# Side-chain substitutions in a minibinder against an Ideonella paludis protein

The most distinctive residue of this site was a phenylalanine on one of the target's helices, with side chains from two binder helices gathered around it. The target was an unannotated protein from Ideonella paludis, possibly just one domain of it, and the binder had 91 residues.

Target sequence: MAAGLVDTLKGAGPFTVFAPTNEAFAAALTALKITKEALFADKALLTKILTYHVVSGAVLAADVLKLDGQEVTTLGGLTFKVTIDGDKVMVNTSNVIKTDILASNGVVHVIDAVLVPAA

Starting binder: SEEEEKRLIKKLTLIADRVFDLLTEALYKEDEKKLKKYATLYIKFVNTLPKVIMSSEARRRFIKIADKIPDDGKEPTIEEVKEVLDEFLNQ

The two are predicted to dock like this:
């Protein structure tokens, strides 16, 4: 997994990243009962969480709207489910609060909770 | 080594804090120009992590580049973070 991730990130682009807010990140650390430093020291957990937030290709809000009820495969191989409820867009239980931040190297969507793989 | 790992974790933590703060701040201020700029930086950080995790050579090179960020408890500047990530990824 880690070796495949490096090769994918080197040669592939663009990427779509579901970026948690600072508050979402802090809440996840509290829920996991670890510090930031402990997370960065845990290479397996860090890789698992990081790659759960990355999708290959440029996935725009318009693309996400077509995926209601469907699962999306992330760079790490785990899937999250897209739910559209009126004007709310969710990935698993996380709300997408800003879409289509077009970076020079990909797309960022902002979420209000970290995507944590099931325990 | 343990010393290398501790230095790596410290530098990654400082960079991550700054990157997360910048994106979140731009979001709350609804500053679209800064959002685009900081999203670019965020993706650079995401690209950096797997390389640093997987390779001892990459870790050592990253630590040397990240020495630009002082170990004084202060937040690194945007320019310090950008320079570190750009230099690492352009090698």
């Amino acid at each position: 997994m880690a070796a495949g991730l490096v090769d994918t990130l080197k040669g592939a682009g663009p990427f779509t990243v579901f970026a948690p807010t600072n508050e979402a990140f802090a809440a996840a650390l509290t829920a996991l009962k670890i510090t930031k430093e402990a997370l960065f020291a845990d290479k397996a957990l860090l890789t698992k969480i990081l790659t759960y937030h990355v999708v290959s290709g440029a996935v725009l809000a318009a693309d996400v709207l077509k995926l209601d009820g469907q699962e999306v495969t992330t760079l790490g191989g785990l899937t999250f489910k897209v739910t559209i409820d009126g004007d709310k867009v969710m990935v698993n239980t996380s709300n997408v609060i800003k879409t289509d931040i077009l970076a020079s190297n990909g797309v960022v969507h902002v979420i209000d909770a970290v995507l944590v793989p099931a325990a | 080594s343990e010393e290398e790992e501790k230095r790596l974790i410290k530098k990654l933590t400082l960079i991550a804090d700054r990157v997360f703060d910048l994106l979140t701040e731009a979001l709350y201020k609804e500053d679209e120009k800064k959002l685009k700029k900081y999203a670019t930086l965020y993706i650079k950080f995401v690209n950096t992590l797997p390389k640093v995790i997987m390779s001892s050579e990459a870790r050592r090179r990253f630590i040397k580049i990240a020495d630009k960020i002082p170990d004084d408890g202060k937040e690194p500047t945007i320019e310090e973070v950008k320079e570190v990530l750009d230099e690492f990824l352009n090698q």

All structures and binding effects here came from computation, not experiment. Each step was made on the best design so far, called the reference, and compared with it. Substitutions always refer to the binder.

## Step 1: T24N

Binder T24, in helix 1, rested against target N22 and hydrogen-bonded to its backbone. T24N left the design a stronger predicted binder, and it became the reference.

The asparagine kept those contacts, added a hydrogen bond to the side chain of target N22 and reached T21. Its amide, which can both donate and accept hydrogen bonds, probably suited this polar spot.

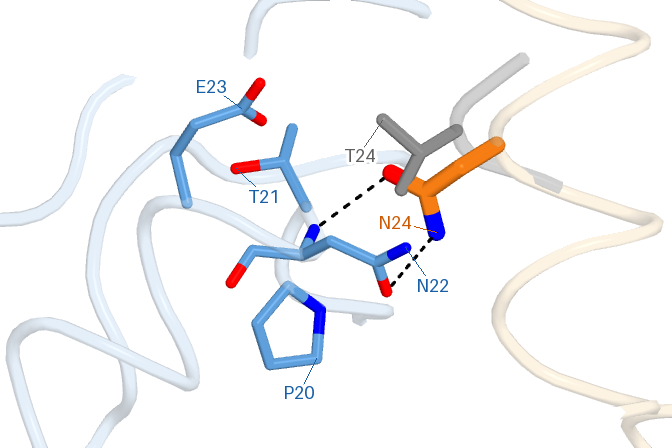
T24N beside target P20, T21, N22 and E23, with the old side chain gray, the new one orange and target residues blue. Throughout, dashed lines are the polar contacts of just the one model drawn; only those that persist from model to model count as bonds in the text.

## Step 2: L12H

Binder L12, in helix 1, only grazed target F40, the phenylalanine described above. The L12H variant's predicted affinity decreased sharply, so leucine stayed.

Histidine found no stable contact and the binder shifted, separating its A16 from target F40 and its F20 from target F25. A polar ring may have been hard to accommodate beside this hydrophobic patch.

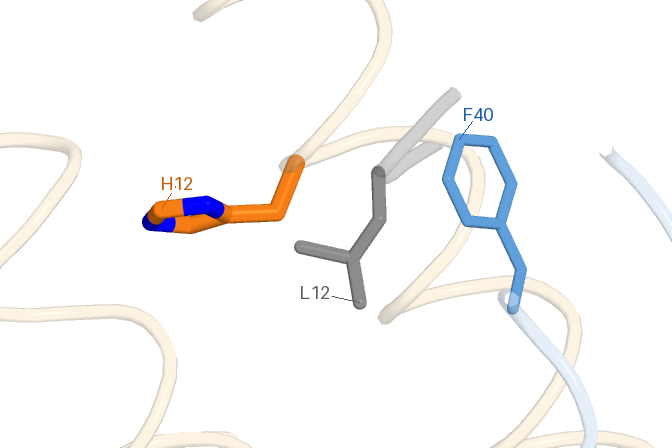
L12H shown with target F40.

## Step 3: L27A

Binder L27, in helix 1, lay against target K98 and V110. The model said L27A weakened the interface, and it was dropped.

Alanine still touched target K98 but fell short of V110, and the salt bridge from binder E32 to target K98 disappeared. Leucine's length was probably needed to fill this space.

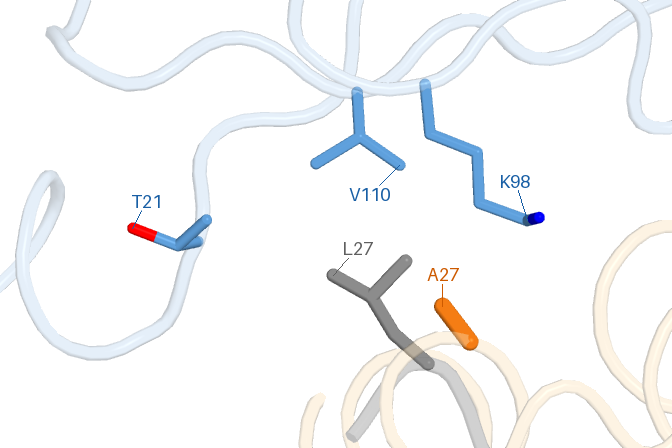
L27A with target T21, K98 and V110.

## Step 4: F20L

Binder F20, in helix 1, sat against target F25. The computed effect of F20L on binding was strongly negative, and the reference stood.

Leucine lost target F25 and merely brushed P20 and N22. Being hydrophobic was apparently not enough without the reach and flat face of the ring.

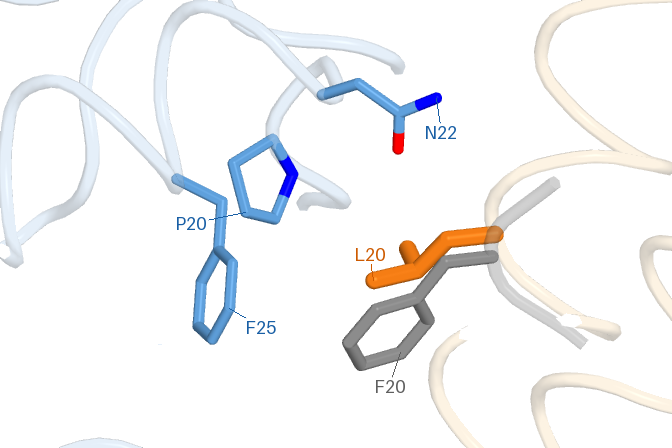
F20L among target P20, N22 and F25.

## Step 5: N24T and K51E

Binder N24 touched target T21 and hydrogen-bonded to N22, while binder K51, in helix 2, skimmed target V6 and K10. My read on the prediction for this pair: probably a large loss in affinity. Neither was kept.

Binder E51 gained a salt bridge to target K10, but T24 lost target T21 and the backbone bond to N22. Undoing step 1 likely hurt, though this comparison could not apportion the loss.

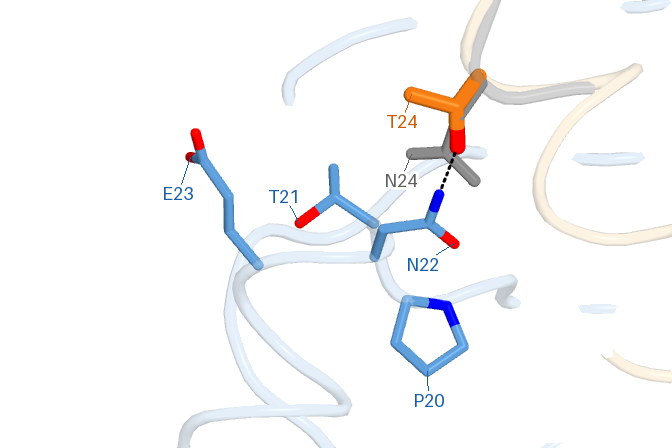
N24T with target P20, T21, N22 and E23.

## Step 6: L35Y

Binder L35, in helix 2, leaned on target I101. L35Y left the design a much weaker binder in the model and was discarded.

Tyrosine kept target I101 and hydrogen-bonded to K98, but binder E32 lost its salt bridge to that lysine, and binder N24 lost target T21. The bulky ring may have disturbed better interactions than it supplied.

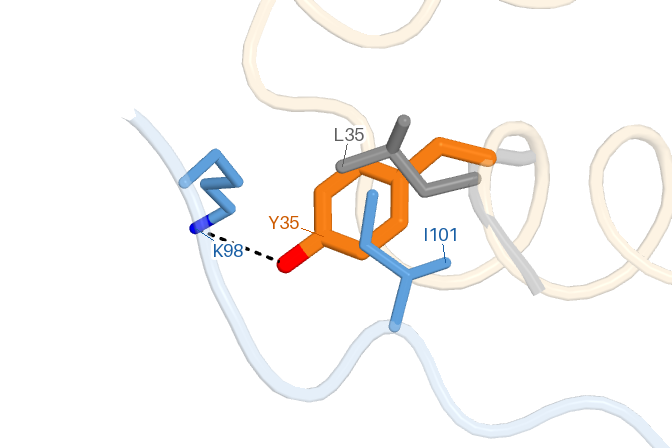
L35Y next to target K98 and I101.

## Step 7: V46I

Binder V46, in helix 2, contacted target V17 and L50. The V46I variant's predicted affinity increased, making it the reference.

Isoleucine had the same partners, so its extra carbon plausibly filled the hydrophobic space more snugly. Elsewhere, binder T13 picked up target F40, while binder E5 lost a salt bridge to target K43.

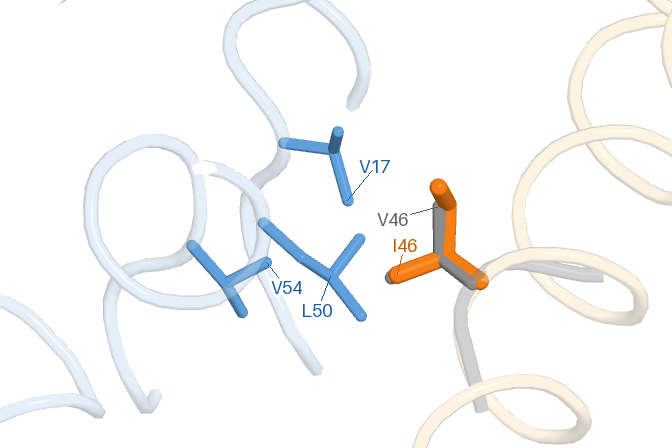
V46I with target V17, L50 and V54.

## Step 8: Y28S and K44Y

Binder Y28, in helix 1, hydrogen-bonded to target E23, and binder K44, in helix 2, hardly reached target N105. The model said the pair weakened the interface, so both were dropped.

Serine made no lasting contact, and the new tyrosine stayed as marginal as the lysine. Losing the bond to target E23 was a plausible cause, but neither substitution was tested alone.

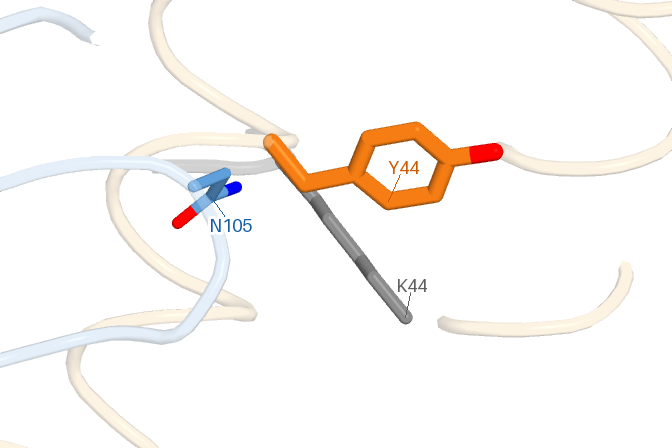
K44Y near target N105.

## Step 9: P50L and M54D

In helix 2, binder P50 touched target L9 and L50, and binder M54 touched target A2 and V6. The pair's predicted effect on binding was positive, and both entered the reference.

The new leucine met target L50 and L75, whereas aspartate had no consistent partner. Binder L49 also gained target F40, and binder I53 traded target K43 for T47. Replacing proline may have improved both the helix and its packing, but the credit belonged to the pair.

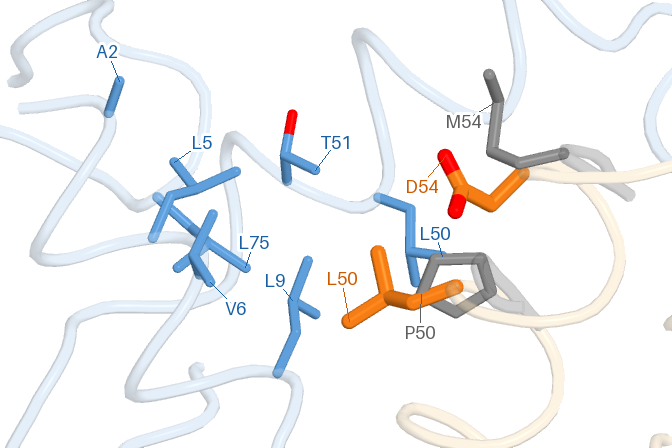
P50L and M54D with target A2, L5, V6, L9, L50, T51 and L75.

## Step 10: T13R and I53Q

Binder T13, in helix 1, lay against target E37 and F40, and binder I53, in helix 2, against target L46 and T47. My read on the modelled pair: probably a steep loss in affinity. The reference was unchanged.

Arginine only brushed target K36 and E37. Glutamine hydrogen-bonded to target T47 and touched K43 but gave up L46. Binder positions 13 and 49 both lost target F40, suggesting that polar contacts could not repay the lost hydrophobic packing.

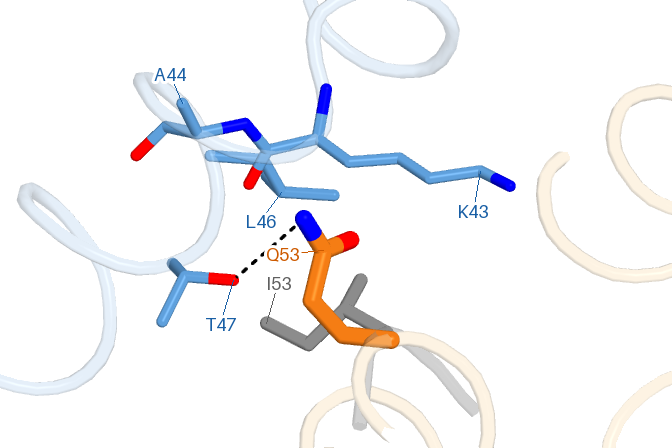
I53Q with target K43, A44, L46 and T47.

## Step 11: D17P and I43G

Binder D17, in helix 1, formed a salt bridge with target K36, and binder I43, in helix 2, nestled against target N105, G106 and V108. The substitutions left the design a far weaker predicted binder and were rejected.

Only glancing contacts survived at either position, and binder T40 lost hydrogen bonds to target S104 and N105. Proline and glycine both tend to destabilize helices, which may have compounded the damage.

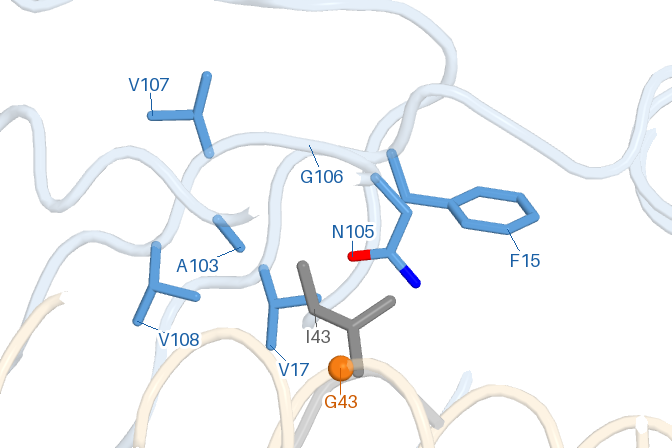
I43G with nearby target residues, including N105, G106 and V108.

## Step 12: L35K and L50V

Binder L35 rested on target I101, and binder L50 on target L50 and L75. The double variant's computed affinity decreased, so both leucines stayed.

Lysine scarcely met target I101, and valine exchanged target L75 for L9. Binder N24 also lost its hydrogen bonds to target N22. Poorer packing at either position could have loosened the fit.

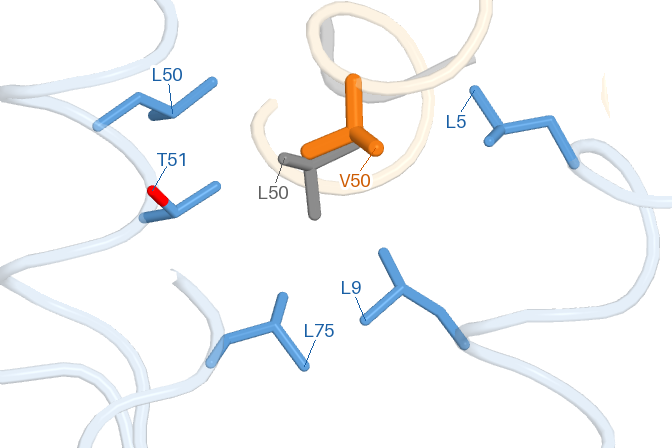
Binder L50V with target L5, L9, L50, T51 and L75.

## Step 13: R59K

Binder R59, in helix 3, touched target K43, putting like charges close together. The model said R59K left the interface about as strong as before, and the reference kept arginine.

Lysine had no persistent target contact. Any relief from repulsion may have been offset by lost packing, or the position simply mattered little.

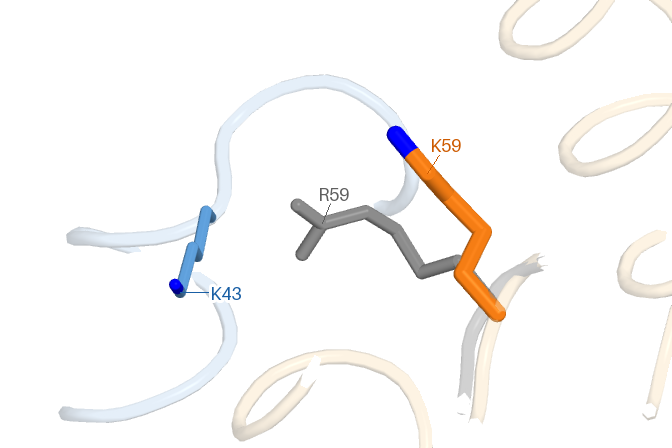
R59K shown with target K43.

## Step 14: T13M

Binder T13 contacted target E37 and F40. The predicted effect of T13M on binding was neutral, and it was not carried forward.

Methionine held those partners and added target K36, while binder I9 lost target E37. The longer side chain seemed to redistribute packing without improving it.

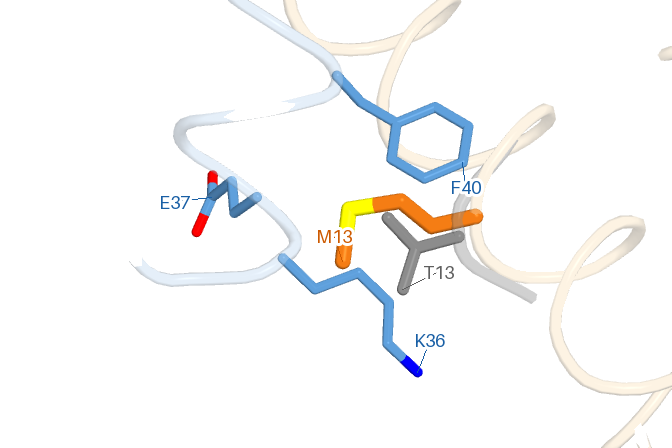
T13M beside target K36, E37 and F40.

## Step 15: N24T

Binder N24 still touched target T21 and bonded to the backbone and side chain of target N22. My read on the prediction for N24T: probably a loss in affinity. Asparagine stayed.

Threonine kept the backbone bond but lost the side-chain bond and target T21, mirroring step 1. The larger drop in step 5 hinted that K51E had carried its own cost, although the reference had changed since then.

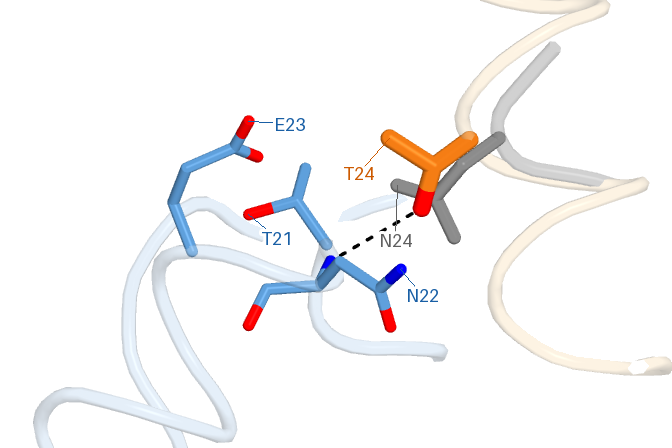
N24T with target T21, N22 and E23.

## Step 16: L49M

Binder L49, in helix 2, sat against target F40 and L50. L49M left the design an equally good predicted binder, so leucine was retained.

Methionine kept those contacts and also reached target L46. Either hydrophobic side chain apparently covered this patch adequately.

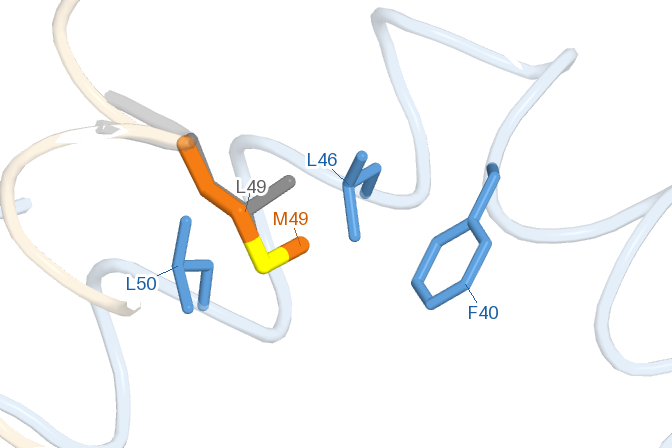
L49M among target F40, L46 and L50.

## What the predictions favored

The best design came from step 9 and carried T24N, V46I, P50L and M54D. It was predicted to bind far better than the start, with a confidently modelled interface.

Final binder: SEEEEKRLIKKLTLIADRVFDLLNEALYKEDEKKLKKYATLYIKFINTLLKVIDSSEARRRFIKIADKIPDDGKEPTIEEVKEVLDEFLNQ

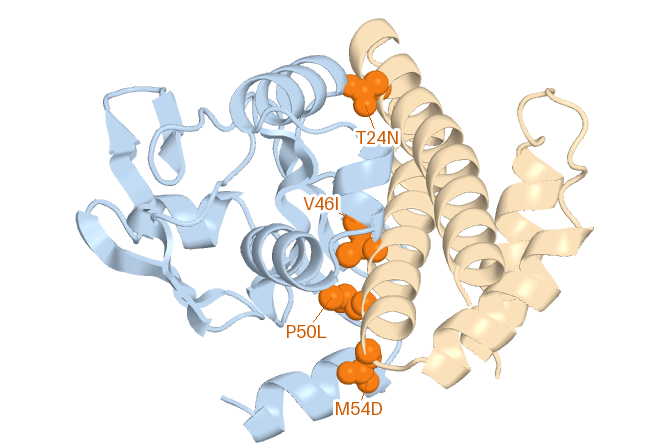
The final complex, with the target pale blue, the binder pale orange and side chains that differ from the start as orange spheres.

On binder helix 1, the predictions favored an aromatic ring at 20 against target F25, asparagine at 24 for target N22, and leucine at 27 reaching target V110. Near target F40, binder position 12 preferred leucine to histidine, while 13 accepted threonine or methionine.

On helix 2, they favored aliphatic side chains: binder L35 on target I101, binder I43 on target V108, and binder I46, L49, L50 and I53 across the patch formed by target F40, L46, L50 and L75. Evidence for binder positions 43, 50 and 53 came only from paired substitutions. The best design also kept polar links from binder D17, Y28, E32 and T40 to target K36, E23, K98 and S104, respectively.

The predictions argued against shrinking the hydrophobic anchors or putting tyrosine at binder position 35. Paired substitutions also cautioned against making those anchors polar or adding proline and glycine to the contacting helices. A new hydrogen bond or salt bridge did not rescue predicted binding in variants that gave up established contacts.